# Shaping a minibinder against Arabidopsis glutathione S-transferase L2

Our target is the GST C-terminal domain of chloroplastic glutathione S-transferase L2, from Arabidopsis thaliana. The site is a mostly helical surface, with nonpolar patches among polar and charged side chains. Our binder has 87 residues.

Target sequence: NKVPALEHNNRVLGESLDLIKYIDTNFEGPSLTPDGLEKQVVADELLSYTDSFSKAVRSTLNGTDTNAADVAFDYIEQALSKFNEGPFFLGQFSLVDVAYAPFIERFRLILSDVMNVDITSGRPNLALWIQEMNKIEAYTETRQDPQELVERYKRRV

Starting binder: SSMDRFEKKIEKIKDKFDDQRVQQLLFATKILKTIYEKEKPKGGKEIISKAIKSEIKFLKRLFKGHKNLDELLKIFKEFNEEVMNEN

Co-folded model of the target and the binder:
């Protein structure tokens, strides 16, 4: 469904204004404002955390650390509360959301199926983030099929 | 078009990366395609270039240490040069 790109109504990446804000949020050049510098620092920290996040969740899935996934998702929930102008890691949609998308969706489905764990329980910011990510056509067109992903994981056990 | 050539190069290089990096790369590429398609008809090559540069910075951070990162960045840089040289 296509909407004219220059209006503020109800589409995240289909609107020209949203694309400009998306570009500005992703550290294209140095920012001299405190808010821009803060978002750059937070983005760098979150991008650097992706390996640790994946390892933490996998350690719970393989039985070596039963609490690591909870700690990791609690960290994600807190990070999502940092900026109030929207549901994404930096408020507005950014490349940080792109970085986390394959990890969070994959682990949500696997933890639900294998361990009967709902990562969104007690984590309203994460629940909203997942809901809003699923509205982004660029994401939904490029992600793995959720049912096939879970079936592959089960077969390797 | 320069977007078509870029997408072809991405399709060729993606097999050198693990599944997670491939999904991140394809998502980022689709975002660039969306921006390119909306901005190219308006003469918005500077907006497209800004988006490409943002993704270069993103990949430098996210794919740090990967042996094929430099080759991947060259593909993005070549796309940026093509975009800036189009009329």
């Amino acid at each position: 469904n296509k909407v004219p790109a220059l209006e503020h109504n109800n589409r995240v990446l289909g609107e020209s204004l949203d694309l400009i804000k998306y570009i500005d949020t992703n550290f294209e050049g140095p920012s001299l404002t405190p808010d821009g510098l803060e978002k750059q620092v937070v983005a760098d920290e979150l991008l650097s955390y992706t390996d640790s996040f994946s390892k933490a969740v996998r350690s719970t899935l393989n039985g070596t650390d039963t609490n690591a996934a909870d700690v990791a998702f609690d960290y994600i929930e807190q990070a999502l509360s940092k900026f109030n102008e929207g549901p994404f890691f930096l408020g507005q949609f950014s490349l940080v959301d792109v970085a986390y998308a394959p990890f969070i969706e994959r682990f949500r489905l696997i933890l639900s199926d294998v361990m009967n764990v709902d990562i969104t329980s007690g984590r309203p910011n994460l629940a909203l983030w997942i809901q809003e990510m699923n509205k982004i056509e660029a994401y939904t067109e490029t992600r793995q099929d959720p049912q096939e992903l879970v079936e592959r994981y089960k077969r390797r056990v | 078009s320069s977007m078509d050539r870029f997408e072809k190069k991405i399709e060729k290089i993606k097999d050198k990366f693990d599944d997670q990096r491939v999904q991140q790369l394809l998502f980022a590429t689709k975002i660039l395609k969306t921006i390119y398609e909306k901005e190219k008809p308006k003469g918005g090559k500077e907006i497209i270039s800004k988006a490409i540069k943002s993704e270069i910075k993103f990949l430098k951070r996210l794919f740090k240490g990967h042996k094929n990162l430099d080759e991947l960045l060259k593909i993005f840089k070549e796309f940026n040069e093509e975009v800036m040289n189009e009329n």

Everything we will see, structures and binding effects alike, is computed rather than measured.

At the start, the binder's second helix lays Q23, Q24, F27 and I31 along a stretch that includes target F93, A99 and P102. Its third helix brings F58 and R61 up to target L47. Numbered positions always refer to the binder, and each mutant is built on the running best, which it replaces only by outperforming it.

## The third helix and its neighbour

We begin with K to E at position 50, R to K at position 61 and L to I at position 62. The short version: no real change in predicted binding. Position 50 lets go of target I23, position 61 loses its hydrogen bond to target S48 but touches D44, and position 62 moves from target A99 to L47. These exchanges seem tolerable together, and we keep the starting design.

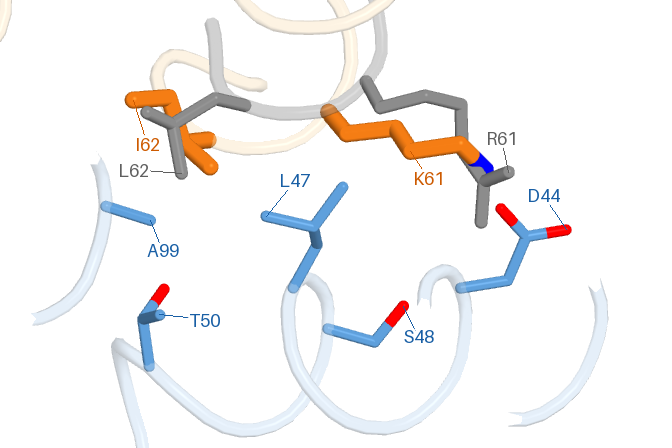
R to K at position 61 and L to I at position 62 near target D44, L47, S48 and A99, with old side chains gray, new ones orange and target residues blue. Only one of the repeated predictions is pictured each time, with dashes for its possible hydrogen bonds; a bond that most other predictions lack is treated as absent in the text.

Following Q to L at position 23 and K to L at positions 38 and 57, the complex shows impaired predicted binding. The pose shifts, and the leucines at 23 and 38 both find packing. The one at 57, however, loses lysine's contact with target F27, including a backbone hydrogen bond that a hydrocarbon side chain cannot make.

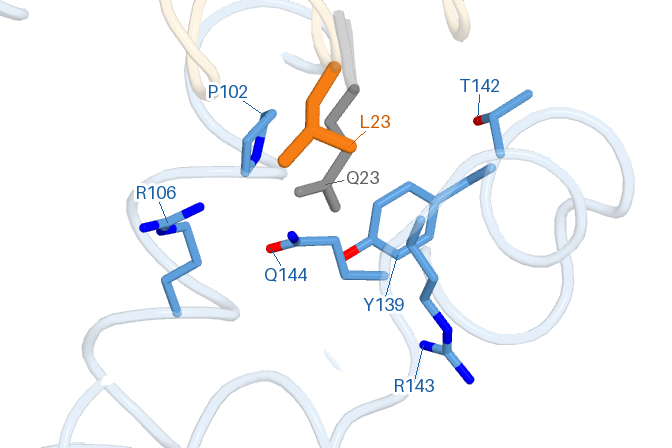
Q to L at position 23, with target P102, R143 and Q144.

Introducing K to V at position 57 and F to I at position 58 sharply lowers predicted affinity. Position 57 again loses its contact. The phenylalanine spanned target L47, L95, V98 and A99, while isoleucine reaches only L95, probably leaving that nonpolar patch underfilled.

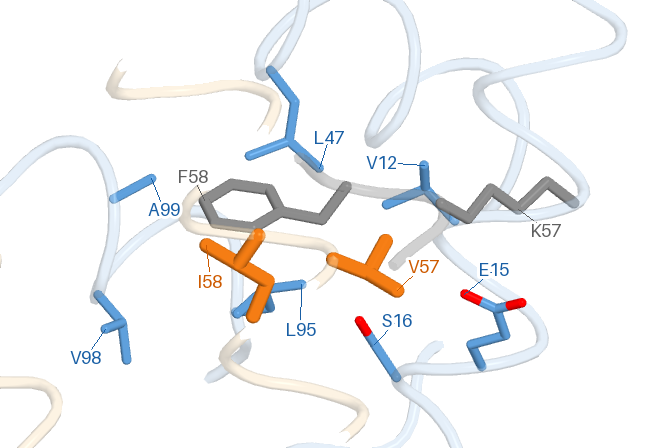
F to I at position 58 and K to V at position 57, with target L47, L95, V98 and A99.

Introduced into the running best, Q to D at position 23 and Q to Y at position 24 produce a large predicted loss in binding. The aspartate gains a salt bridge with target R106, but the tyrosine gives up glutamine's hydrogen bond to the backbone of target A99, and the pose shifts. A new salt bridge is no guarantee of a better interface.

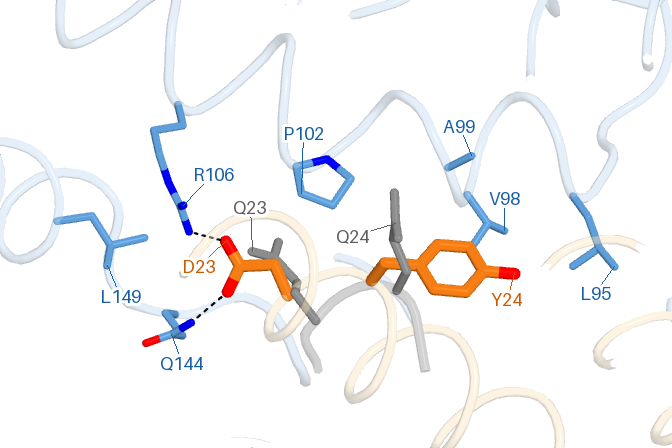
Q to D at position 23 and Q to Y at position 24, with target A99, P102, R106 and Q144.

Against the running best, E to D at position 39, K to R at position 53 and F to Q at position 58 are predicted to make a far poorer binder. No reliable pose emerges, so we cannot read new contacts. My suspicion falls on the polar amide replacing a ring in a nonpolar patch.

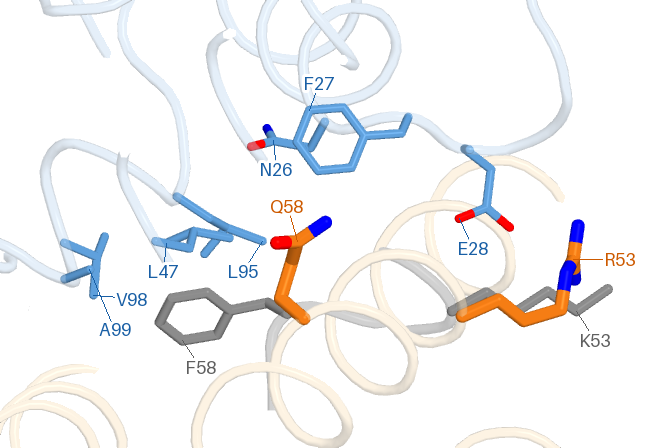
F to Q at position 58 and K to R at position 53, laid onto the earlier design's pose near target E28, L47 and L95.

## Around target A99

Next come Q to V at position 24 and K to E at position 67. In short, binding is predicted to be worse. Position 67 sits in a loop, with no lasting target contact either way. That points toward the valine, which still touches target P102 but cannot hydrogen-bond to A99, and the pose moves.

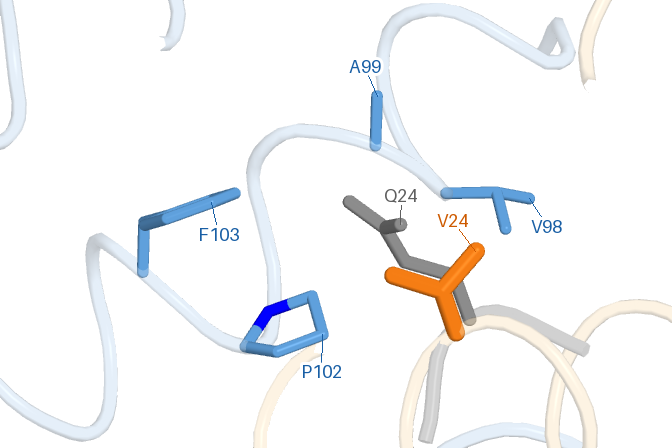
Q to V at position 24, with target V98, A99 and P102.

With K to F at position 50 and F to P at position 58, the modelled complex shows severely impaired binding. The binder docks differently, with the new ring against target E15, S16 and L19 and the proline merely grazing D51. Proline removes the old ring's packing and may also distort the helix.

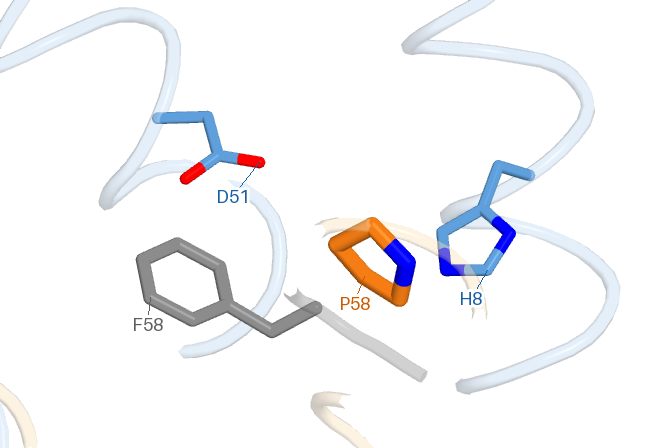
F to P at position 58, with the old binder laid onto the new pose near target H8 and D51.

Introducing Q to L at position 24, K to R at position 50 and F to L at position 58 greatly decreases computed affinity. Position 24 loses its hydrogen bond, and position 50 loses target I23. The leucine at 58 holds target L47 and L95 but misses V98 and A99, suggesting that being hydrophobic is not enough there.

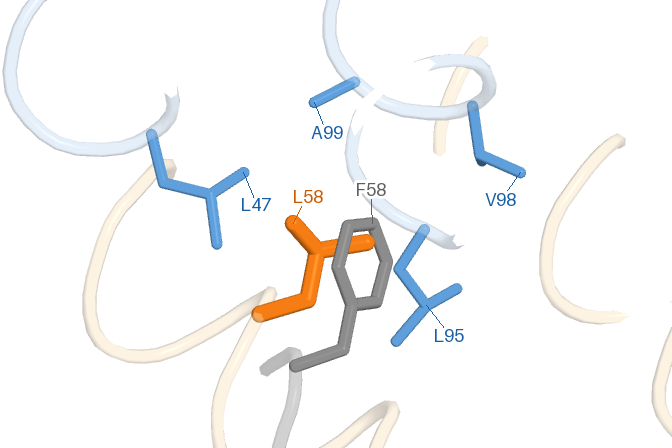
F to L at position 58, with target L47, L95, V98 and A99.

## Along the face of the second helix

In the next mutant, Q to M at position 23, E to Q at position 39 and K to M at position 42 produce a predicted loss in binding. Methionine at 23 keeps target P102 and trades R143 for Q144, while the other positions stay off the target. The contacts do not really explain this one.

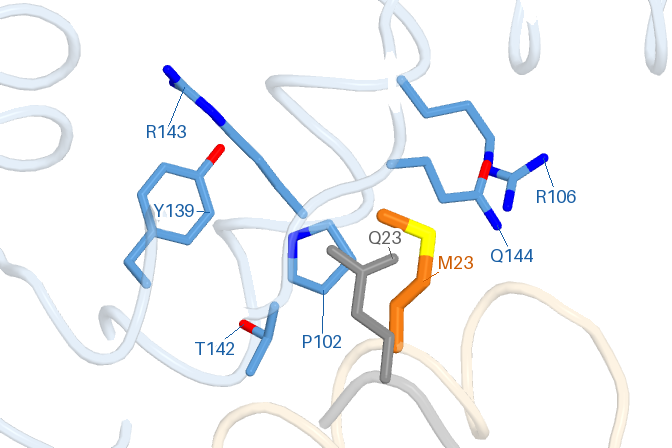
Q to M at position 23, with target P102, R143 and Q144.

Against the running best, F to W at position 27 and I to F at position 31 are expected to leave a poorer binder. Tryptophan keeps most of the pocket around target F93, M133 and Y139, but the ring at 31 leaves target Y22 and F93 for P30 and its neighbours. Other contacts slip as the pose shifts, so the pair may be too bulky.

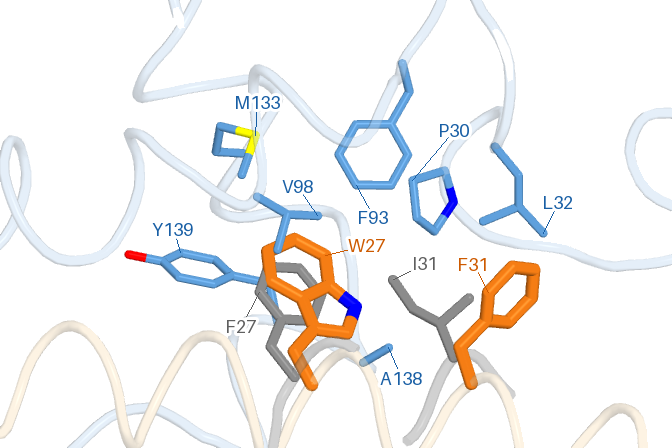
F to W at position 27 and I to F at position 31, with target P30, F93, M133 and Y139.

## The rim of the site

Now take K to L at position 57 and R to F at position 61. The short version: binding is predicted to weaken. The ring packs against target D44, L47 and S48, but the hydrogen bonds to target S48 and F27 both disappear. This partly polar edge may suit polar side chains better.

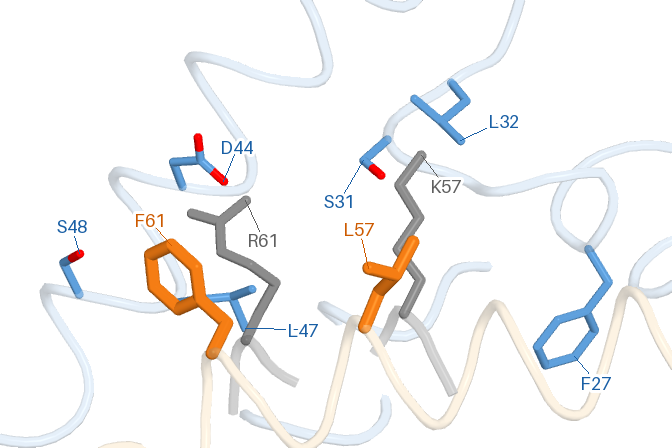
R to F at position 61 and K to L at position 57, with target F27, D44, L47 and S48.

Following A to L at position 28, T to E at position 34 and K to R at position 38, the complex shows improved predicted binding. All three had little or no target contact. Now leucine packs against target V98, while glutamate and arginine hydrogen-bond to the backbones of target V12 and L13. Binder Q23 also gains a hydrogen bond to target T142. We cannot divide the credit, and all three go forward in the new running best.

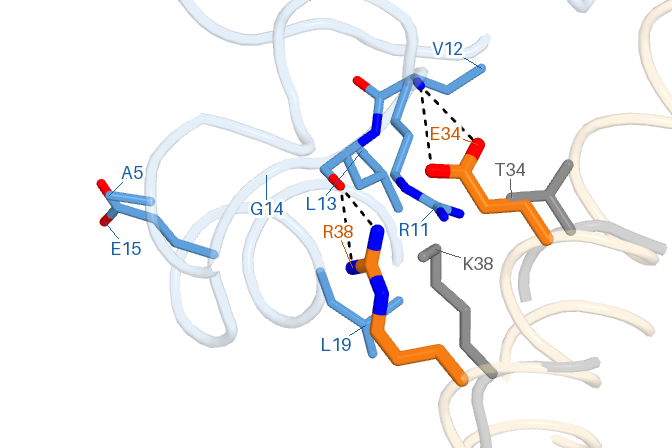
K to R at position 38 and T to E at position 34, with target R11, V12 and L13.

## The second helix from end to end

Introducing Q to N at position 20, F to D at position 27 and I to L at position 47 cuts predicted affinity steeply. Asparagine gains a hydrogen bond to target R106, and position 47 moves from target L19 to I23. The likelier culprit is aspartate, which puts a charge at a nonpolar pocket and abandons target F93, V98, M133, I136 and A138.

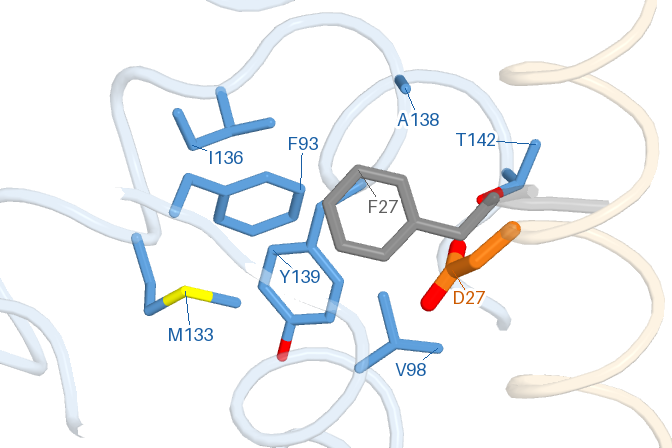
F to D at position 27, with target F93, V98, M133, Y139 and T142.

Introduced into the running best, D to N at position 19, R to P at position 38 and K to R at position 50 produce a large loss in computed binding. The neutral amide loses a salt bridge with target R152, proline loses the hydrogen bond to target L13, and position 50 leaves target I23. The binder settles differently, perhaps because proline strains its helix.

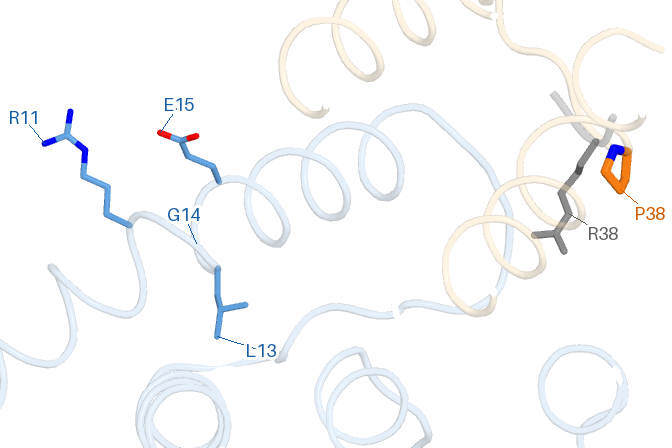
R to P at position 38, with target R11, L13 and E15.

Against the running best, D to F at position 19, Q to N at position 24 and E to A at position 34 are predicted to give a much poorer binder. The pose shifts, and the polar links to target R152, A99 and V12 all go. Asparagine has glutamine's amide, but apparently not its reach.

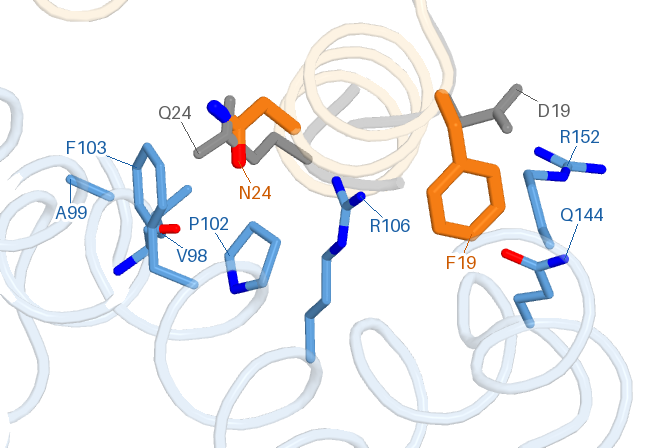
D to F at position 19 and Q to N at position 24, with target A99, P102, Q144 and R152.

We turn to Q to E at position 20 and L to V at position 25. In short, binding is expected to improve. Glutamine packed on target F103; glutamate keeps that, adds P102 and R106, and forms a salt bridge with target R58. Position 25 stays off the target, so the new charge is the plausible cause, although the pose shifts and binder K57 loses its packing on target F27. Both replacements join the running best.

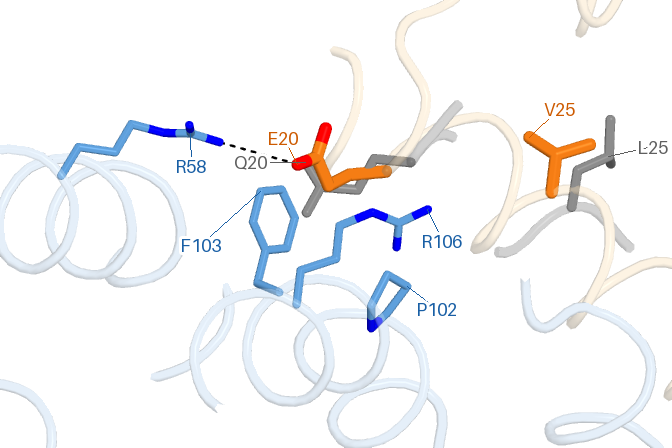
Q to E at position 20 and L to V at position 25, with target R58, P102, F103 and R106.

Following E to D at position 20, I to M at position 31 and K to R at position 42, the modelled complex shows impaired binding. Methionine keeps its predecessor's partners and adds target V98, while position 42 stays clear. The shorter acid pairs with target R106 instead of R58, and binder Q23 loses its hydrogen bonds to target R106 and T142. Length may matter as much as charge.

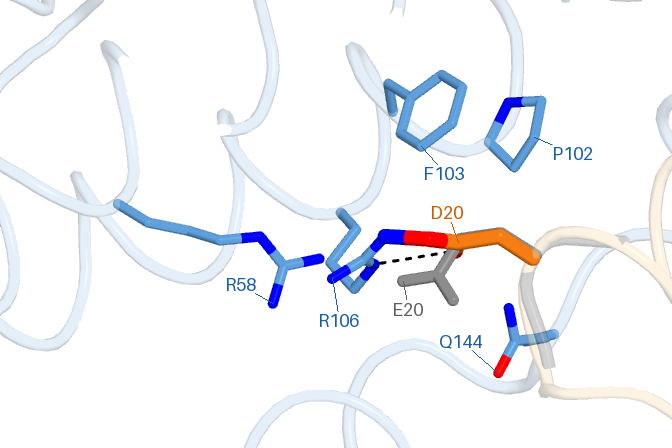
E to D at position 20, with target R58, F103 and R106.

## What this surface asks of a binder

The overall best carries Q to E at position 20, L to V at 25, A to L at 28, T to E at 34 and K to R at 38. It is predicted to bind better than the start, with a confidently modelled interface.

Final binder: SSMDRFEKKIEKIKDKFDDERVQQVLFLTKILKEIYEREKPKGGKEIISKAIKSEIKFLKRLFKGHKNLDELLKIFKEFNEEVMNEN

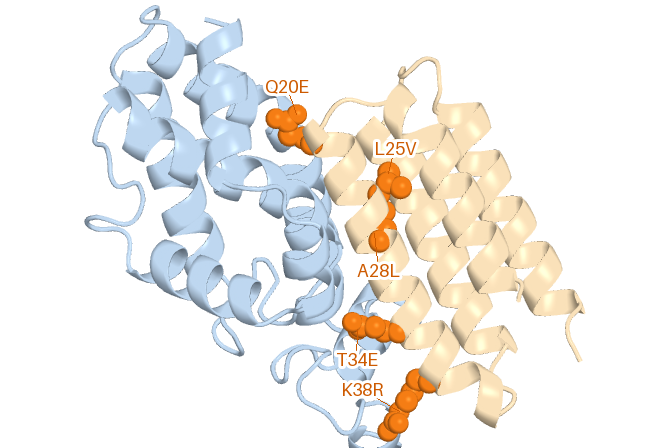
The whole final complex, with the target pale blue, the binder pale orange and side chains that differ from the start as orange spheres.

Since replacements always came in groups, these lessons are inferences. The predictions favor two phenylalanine anchors: position 27 in the pocket of target F93, M133 and Y139, and position 58 across target L47, L95, V98 and A99. Beside them, they favor medium-sized aliphatic side chains, leucine at 28 and isoleucine at 31.

Around that core, they favor polar groups with the right reach: glutamine at 24 for the target's A99 backbone, glutamine at 23 for target R106 and T142, aspartate at 19 for target R152, and glutamate at 20 for target R58. Position 61 appears to accept either arginine or lysine near target D44. The early contacts of positions 34, 38 and 57 are absent from the final interface, so their roles are less certain.

Finally, the predictions argue against shrinking the anchors or making them polar, enlarging positions 27 and 31 together, trading hydrogen-bonding side chains for greasy ones, and putting proline into either contacting helix.